The site on this haloacid dehalogenase from Hypocreales posed a problem of mixed chemistry. Acidic side chains lay beside small hydrophobic ones, on a surface made partly of helix and partly of loop. A binder had to cover the nonpolar groups while compensating any polar ones it took out of water. The starting point was a 67-residue minibinder that faced the site with two helices.

Target sequence: MTKTAIAFDLYGTLLSTESIAGELGRIYGEEHAKTIAAQARRLQLEFTWRSNSMGTYRPFDDLTRHSFRQATAEAKLPLSKDQEERIMDAYNGLDAFTDVDEGLVAVSQAPEIAPYIFSNGTMDMLTASLETSKALAESPVVFSASNVVSVDALKVFKPDPRTYLHMAKTAGMESQPERVYLVSSNPFDVMGAVAAGLSSVWVSRQDAPWLDGLGQALGIDPTAVAGGVDEAVREIIKKEGLGGR

Starting binder sequence: MSPREREIRELRALAGRLKRRIQALEEILARYAGGGISPAERRIIERRHEASLARLRAAERRLAELS

Folding the sequences together gives this model.
Amino acid sequence: MTKTAIAFDLYGTLLSTESIAGELGRIYGEEHAKTIAAQARRLQLEFTWRSNSMGTYRPFDDLTRHSFRQATAEAKLPLSKDQEERIMDAYNGLDAFTDVDEGLVAVSQAPEIAPYIFSNGTMDMLTASLETSKALAESPVVFSASNVVSVDALKVFKPDPRTYLHMAKTAGMESQPERVYLVSSNPFDVMGAVAAGLSSVWVSRQDAPWLDGLGQALGIDPTAVAGGVDEAVREIIKKEGLGGR
Amino acid sequence: MSPREREIRELRALAGRLKRRIQALEEILARYAGGGISPAERRIIERRHEASLARLRAAERRLAELS
Repeated sequence: MTKTAIAFDLYGTLLSTESIAGELGRIYGEEHAKTIAAQARRLQLEFTWRSNSMGTYRPFDDLTRHSFRQATAEAKLPLSKDQEERIMDAYNGLDAFTDVDEGLVAVSQAPEIAPYIFSNGTMDMLTASLETSKALAESPVVFSASNVVSVDALKVFKPDPRTYLHMAKTAGMESQPERVYLVSSNPFDVMGAVAAGLSSVWVSRQDAPWLDGLGQALGIDPTAVAGGVDEAVREIIKKEGLGGR
Repeated sequence: MSPREREIRELRALAGRLKRRIQALEEILARYAGGGISPAERRIIERRHEASLARLRAAERRLAELS
């Protein structure tokens, strides 16, 4: 019997958005790659927040494309149509963090856990990533249409509360949303989940403590902090008394 | 650390992860040997098991070459 759901954020949590620097390095050289990758990610997220605030919507692949157009233009670097498509193709195959393998093994060993992907990405982006990343494509956890949740159908992005309520409804936990654990490295996502009544584990990808200033102002904290997806899953198993004897 | 030493470390880590993934896939196949997953899902697990075994054998061959 399912006791809890885990909603895994994809970009920055299971997949390293910084790994796009590999393709950027092939195009522009290593000296620009990390700077462009970091700026494109900042713009990408800002665009989702601005879109929500403005009451407008463009799908995440479109915003991603424009984030790289702006980041490369700010760096005073050219971007051809072919180069843009290479970046977008590479974005559909980002590297998984090495702790993801162990985390998904742990999920497979706890049948009381219902695992989900929960992402700003379009279903096409998510499907491409699940087919391309070896840790996901070869995982003992199978992600299919029934447990891959894109916000695209809602036409709003995280951290809009409708996205988290939709996640809880999809998991059959709308009346007890705390049974859904968001696992995310993104502070805004953790904040949105907790504000909507979900549980959360913040994955500290840079070995930092939880320092989110808006979280402090609003009195919002994650349920737990973990150093990786593997540790996040083990913490949930422990908190829920799962994983056998 | 030399490039050779780095490659050996990375291959050993990969092999360890593959072994644990392989065990998890085998446990699923055993758990549902009598049914309880769809034939399509069972085929997915079987393909992933075969893929992981092939990757483990390749990693172990490369480690042997480097030793």

Every structure and every effect on binding described here was computed, not measured.

## Round 1: L14E+R55K

Through L14E+R55K, the binder's predicted affinity rose, and both changes were carried forward. Position 14, on helix 1, had no lasting target contact as either residue. On helix 2, K55 kept the arginine's salt bridge to target E138 and now rested against that residue instead of target K134, whose like charge lay nearby. Binder R17 lost its packing and salt bridge with target D101. These contacts did not explain the gain, and neither change could be credited alone.

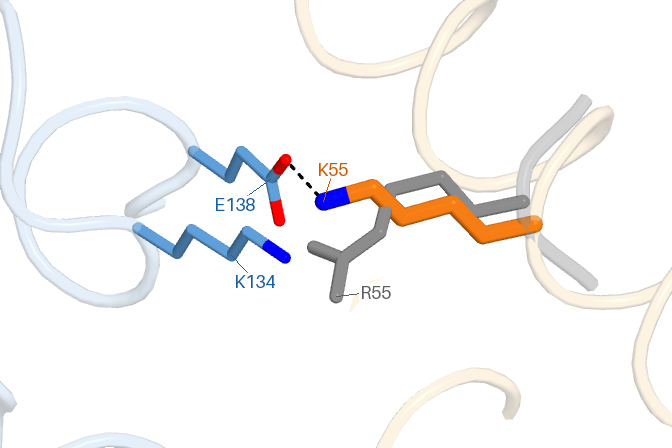
R55K is shown with target K134 and E138, with the old side chain gray, the new one orange and target residues blue. Dashes in these pictures mark polar contacts in a single prediction; a bond that most other predictions lack is treated as absent in the text.

## Round 2: I28V

Once I28V went ahead, the running best was outperformed in predicted binding, and the valine stayed. On helix 1, I28 had leaned on target P140, whereas the shorter valine only grazed P140 and S108. Close packing here appeared dispensable, although why less of it helped was unclear.

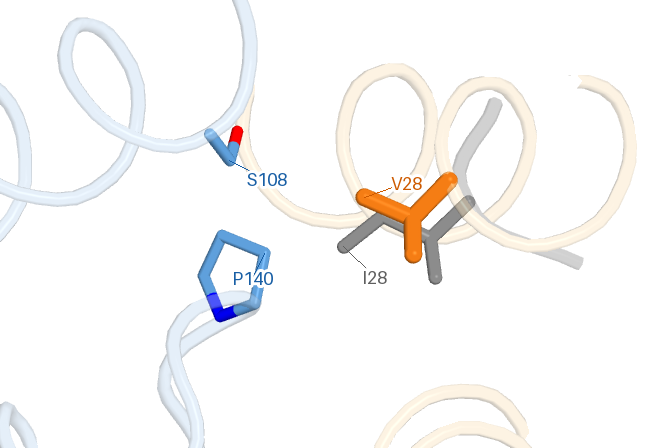
I28V is shown beside target S108 and P140.

## Round 3: R21Y

The prediction for R21Y was a large setback, and the arginine stayed. From helix 1, R21 had formed salt bridges with target D101 and E138. The tyrosine variant could not be placed reliably on the target. In this sequence background, a neutral ring may have been unable to make up for the lost charge pairing.

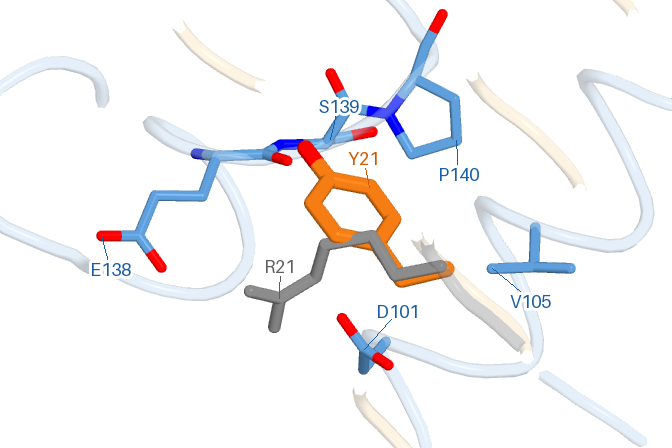
R21Y is overlaid on the earlier design's pose, with target D101, V105, E138 and P140.

## Round 4: R48K

The R48K variant's predicted binding fell far short of the running best. R48, on helix 2, had hydrogen-bonded to the target backbone at A137, S139 and V141. Lysine kept the charge and the bonds to S139 and V141, but lost the bond to A137. Arginine's broad guanidinium group probably spanned these carbonyls in a way that a compact amine could not.

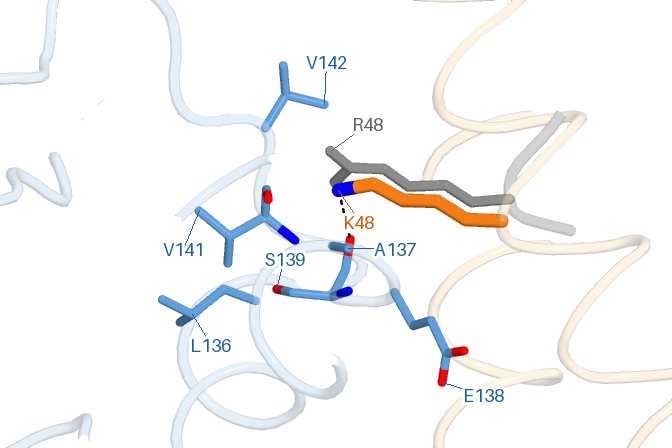
R48K is shown with target A137, E138, S139 and V141.

## Round 5: R31W

When the binder carried R31W, its computed affinity fell sharply. R31, on helix 1, had hydrogen-bonded to the backbone of target S108 and lain against P111. Tryptophan touched target P111 and R245 but gave up the hydrogen bond, which suggested that aromatic bulk was a poor exchange for a flexible donor.

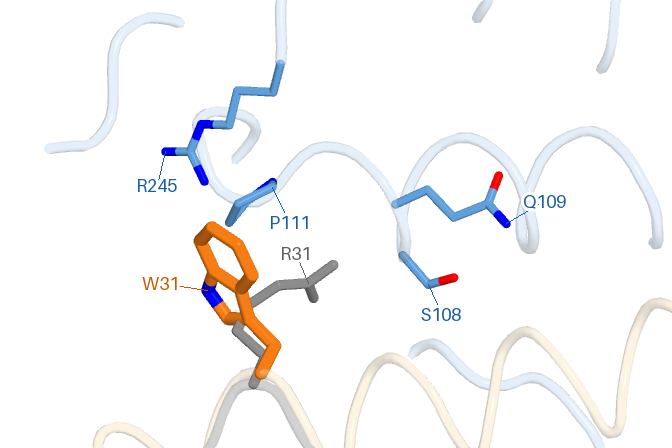
R31W is shown near target S108, P111 and R245.

## Round 6: A24T

With A24T installed, the design was predicted to be a far inferior binder. The methyl group of A24, on helix 1, had nestled against target V105 and P140. No dependable binding arrangement emerged for the variant, perhaps because the branched, partly polar threonine did not fit that close hydrophobic contact.

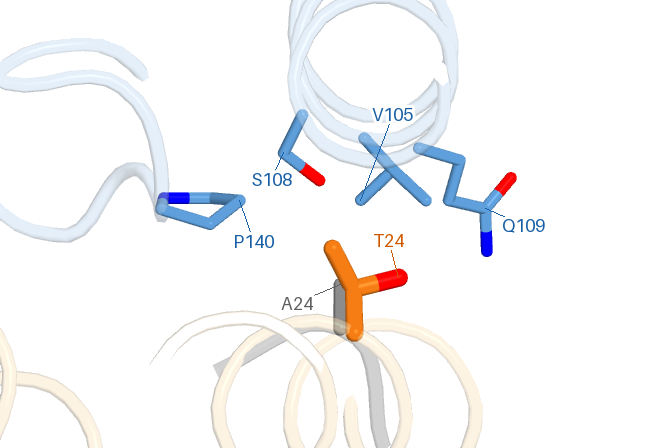
A24T is overlaid on the earlier design's pose, with target V105, S108, Q109 and P140.

## Round 7: R48K+K55R

Through R48K+K55R, modelled affinity dropped steeply, and neither change was kept. K48 again missed the backbone of target A137. R55 made the same contacts as K55, and binder A51 gained packing against target E138. Since R48K alone had caused a large loss, it was the likely culprit, and restoring arginine at 55 did not rescue it.

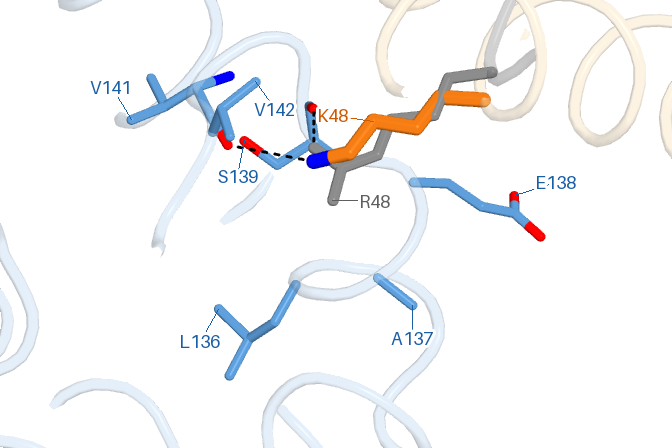
R48K is shown along target residues L136 to S139, V141 and V142.

## Round 8: R21K

When R21K went ahead, the running best remained the better predicted binder. Lysine preserved the salt bridges to target D101 and E138, but its packing moved from E138 to V105. Binder K55 also stopped packing against E138. Positive charge alone therefore seemed insufficient at 21, where the fit against E138 may also have mattered.

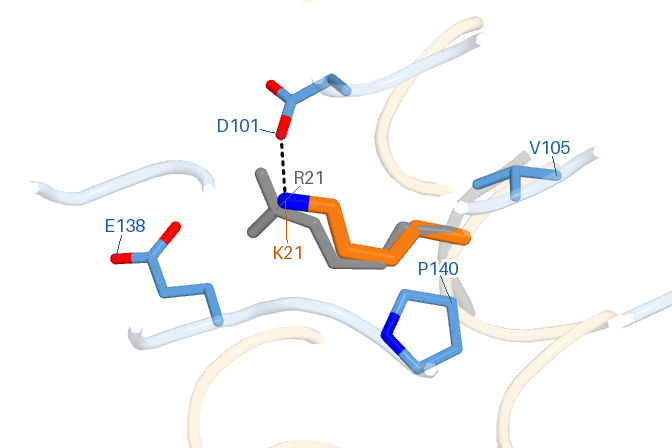
R21K is shown among target D101, V105, E138 and P140.

## Round 9: R48Q

In summary, R48Q was a large predicted setback. The variant had no convincing placement on the target, so its contacts could not be read. Glutamine can donate hydrogen bonds, but it is neutral and shorter than arginine, and plausibly could not reproduce the grip on the target backbone at A137, S139 and V141.

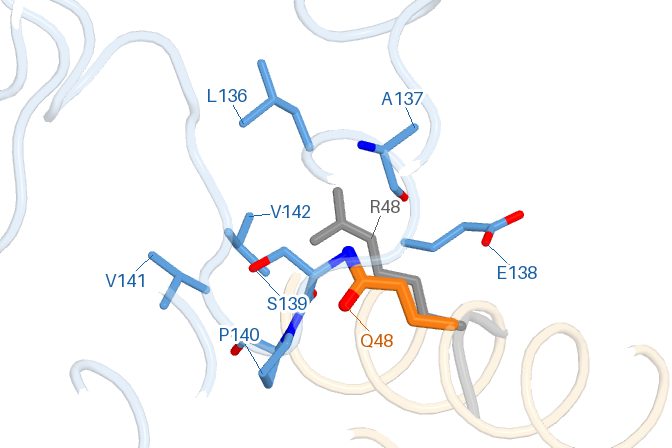
R48Q is overlaid on the earlier design's pose, beside target L136 to V142.

## Round 10: Y32S

The Y32S variant's predicted binding roughly paralleled the running best, and the change was not adopted. Neither residue at this helix 1 position engaged the target consistently, which probably explained why removing a large ring mattered so little.

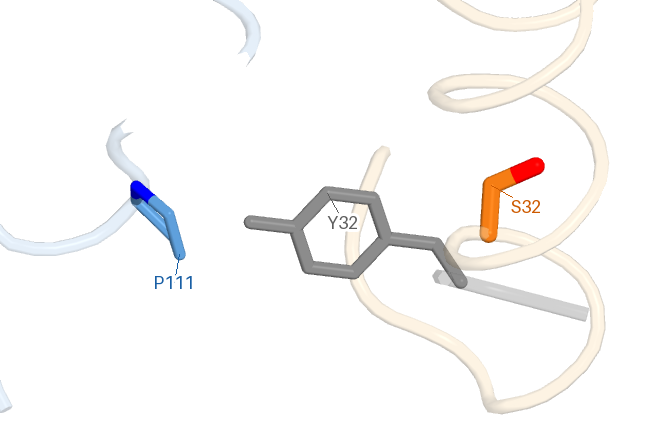
Y32S is shown with target P111.

## Round 11: A24K

When the binder carried A24K, its expected affinity fell a long way. A long, charged side chain replaced the methyl that had faced target V105 and P140, and the modelled complex became uncertain. Together with A24T, this suggested that position 24 had little room for either bulk or polarity.

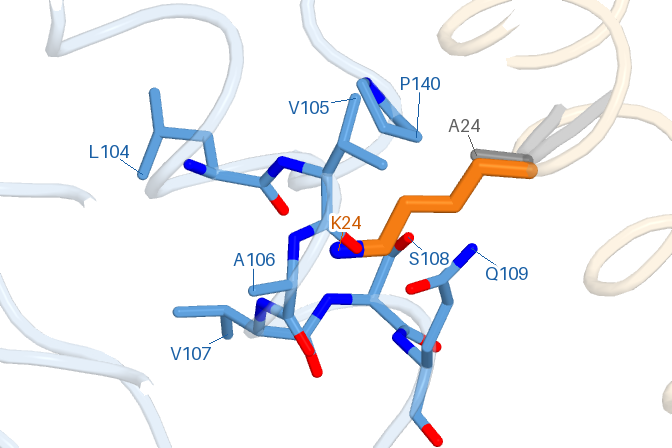
A24K is overlaid on the earlier design's pose, with target L104 to Q109 and P140.

## Round 12: R17E+R21K

With R17E+R21K installed, the design proved a much poorer binder in the prediction. On helix 1, R17 had brushed target D101 and E102, while E17 only skimmed E102. K21 kept the salt bridges to D101 and E138, but neither it nor binder K55 still packed against E138. The loss exceeded that of R21K alone, possibly because the new carboxylate was repelled by the acidic surface.

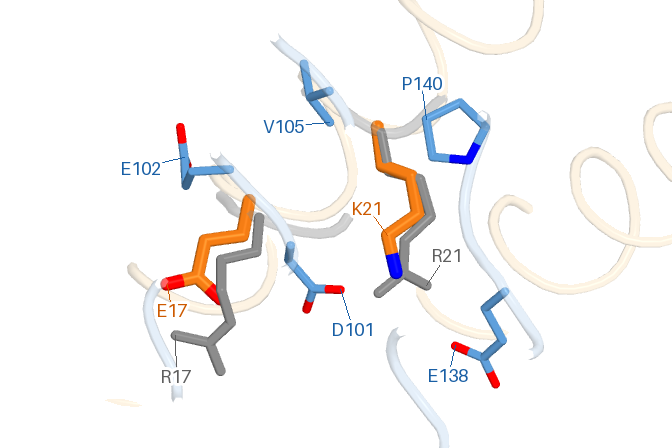
R17E+R21K is shown with target D101, E102, V105 and E138.

## Round 13: L25H+K55E

Through L25H+K55E, predicted affinity rose, and the pair joined the running best. On helix 1, histidine kept the leucine's packing against target P140 and added a hydrogen bond to the E138 backbone. E55 settled against the oppositely charged target K134, although it traded a salt bridge with E138 for a like-charge approach. Binder S52 gained a hydrogen bond to E138. The new polar contacts may have outweighed that repulsion, but the contributions of the two changes were not separated.

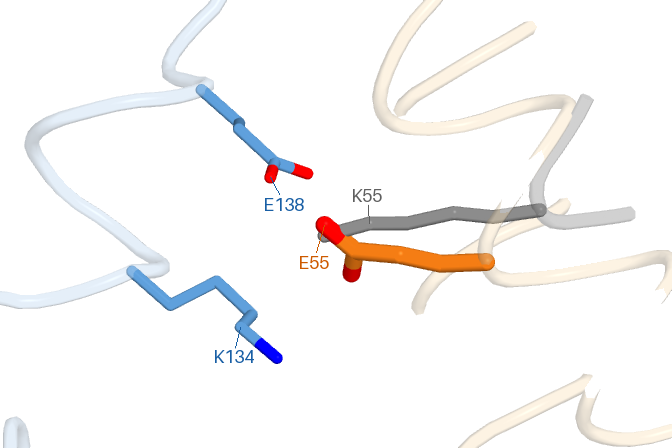
K55E is shown with target K134 and E138.

## Round 14: R48W+S52Y

When R48W+S52Y went ahead, the running best remained by far the better predicted binder. On helix 2, large rings replaced both the arginine that held the target backbone and the serine that bonded to target E138, and no trustworthy complex resulted. The loss was consistent with the other R48 replacements, although crowding by Y52 could have contributed.

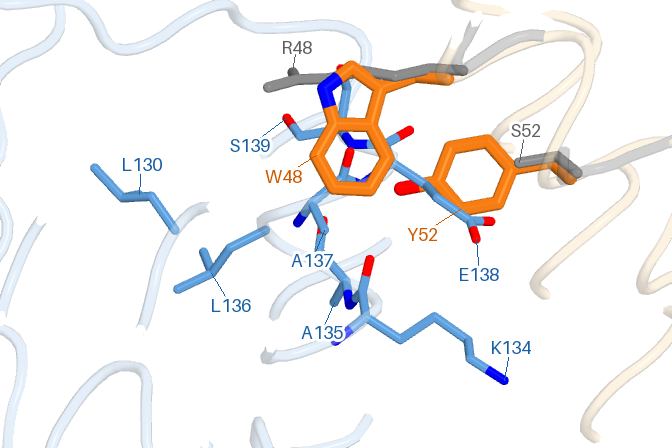
R48W+S52Y is overlaid on the earlier design's pose, with target L130 and K134 to S139.

## Round 15: R21Y

The prediction for R21Y this time was an improvement, and the tyrosine was kept. It gave up the arginine's salt bridges but packed across target D101, V105, A135, E138, S139 and P140, and hydrogen-bonded to the A135 backbone. Binder R17 gained a salt bridge to target E138 and packing against K134 and A135. Binder S52 lost its hydrogen bond, and E55 its packing against K134.

The same change had been a large predicted setback in round 3, and only L25H+K55E distinguished the two backgrounds. That pair apparently allowed the ring to fit, perhaps by steadying the binder around E138, while R17 may have taken over part of the old charge pairing.

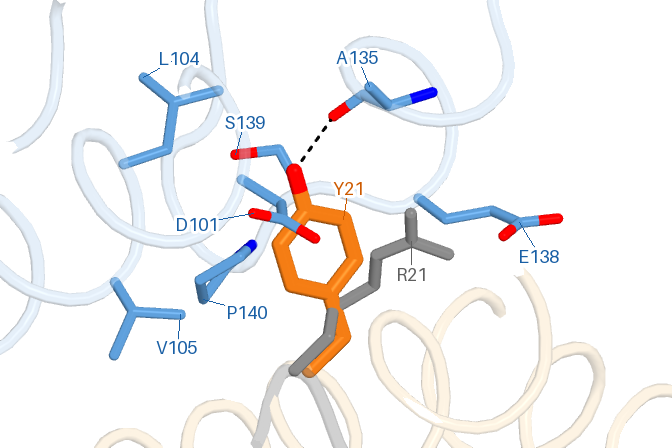
R21Y is shown among target D101, V105, A135, E138, S139 and P140.

## The resulting design and the site's preferences

The best design overall came from round 15 and carried L14E+R21Y+L25H+I28V+R55E relative to the start. It was predicted to bind far better than the starting design, with a confidently modelled interface.

Final binder sequence: MSPREREIRELRAEAGRLKRYIQAHEEVLARYAGGGISPAERRIIERRHEASLAELRAAERRLAELS

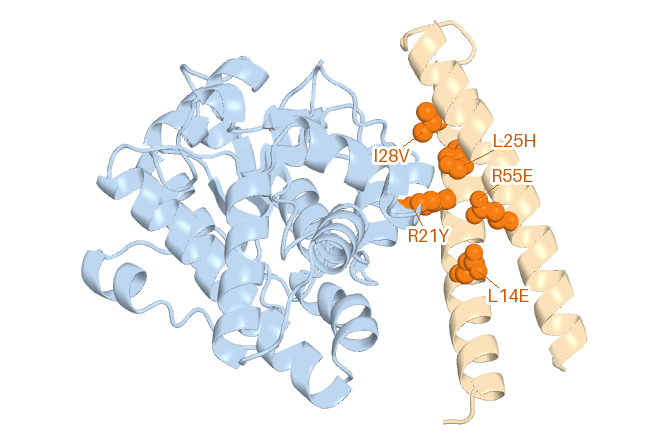
The whole final complex is shown with the target pale blue, the binder pale orange and the side chains that differ from the start as orange spheres.

The predictions favored arginine at binder position 48 to hold the target backbone at A137, S139 and V141, arginine at 31 to reach the S108 backbone, and a small alanine at 24 against V105 and P140. They favored tyrosine at 21 only once H25 and E55 were present, the histidine bonding to the target's E138 backbone and the glutamate ultimately pairing with K134. Without that pair, arginine was the best residue tried at 21.

Around this core, binder R17 and R20 met the target's acidic D101, E102 and E138, and binder I44 and I45 covered V142, although positions 20, 44 and 45 were never varied. Valine was preferred to isoleucine at 28. The predictions argued against enlarging A24, replacing R48 even with lysine, putting tryptophan at 31, or using lysine at 21, especially alongside an acid at 17. They also supported retrying a rejected change after its neighbours had changed.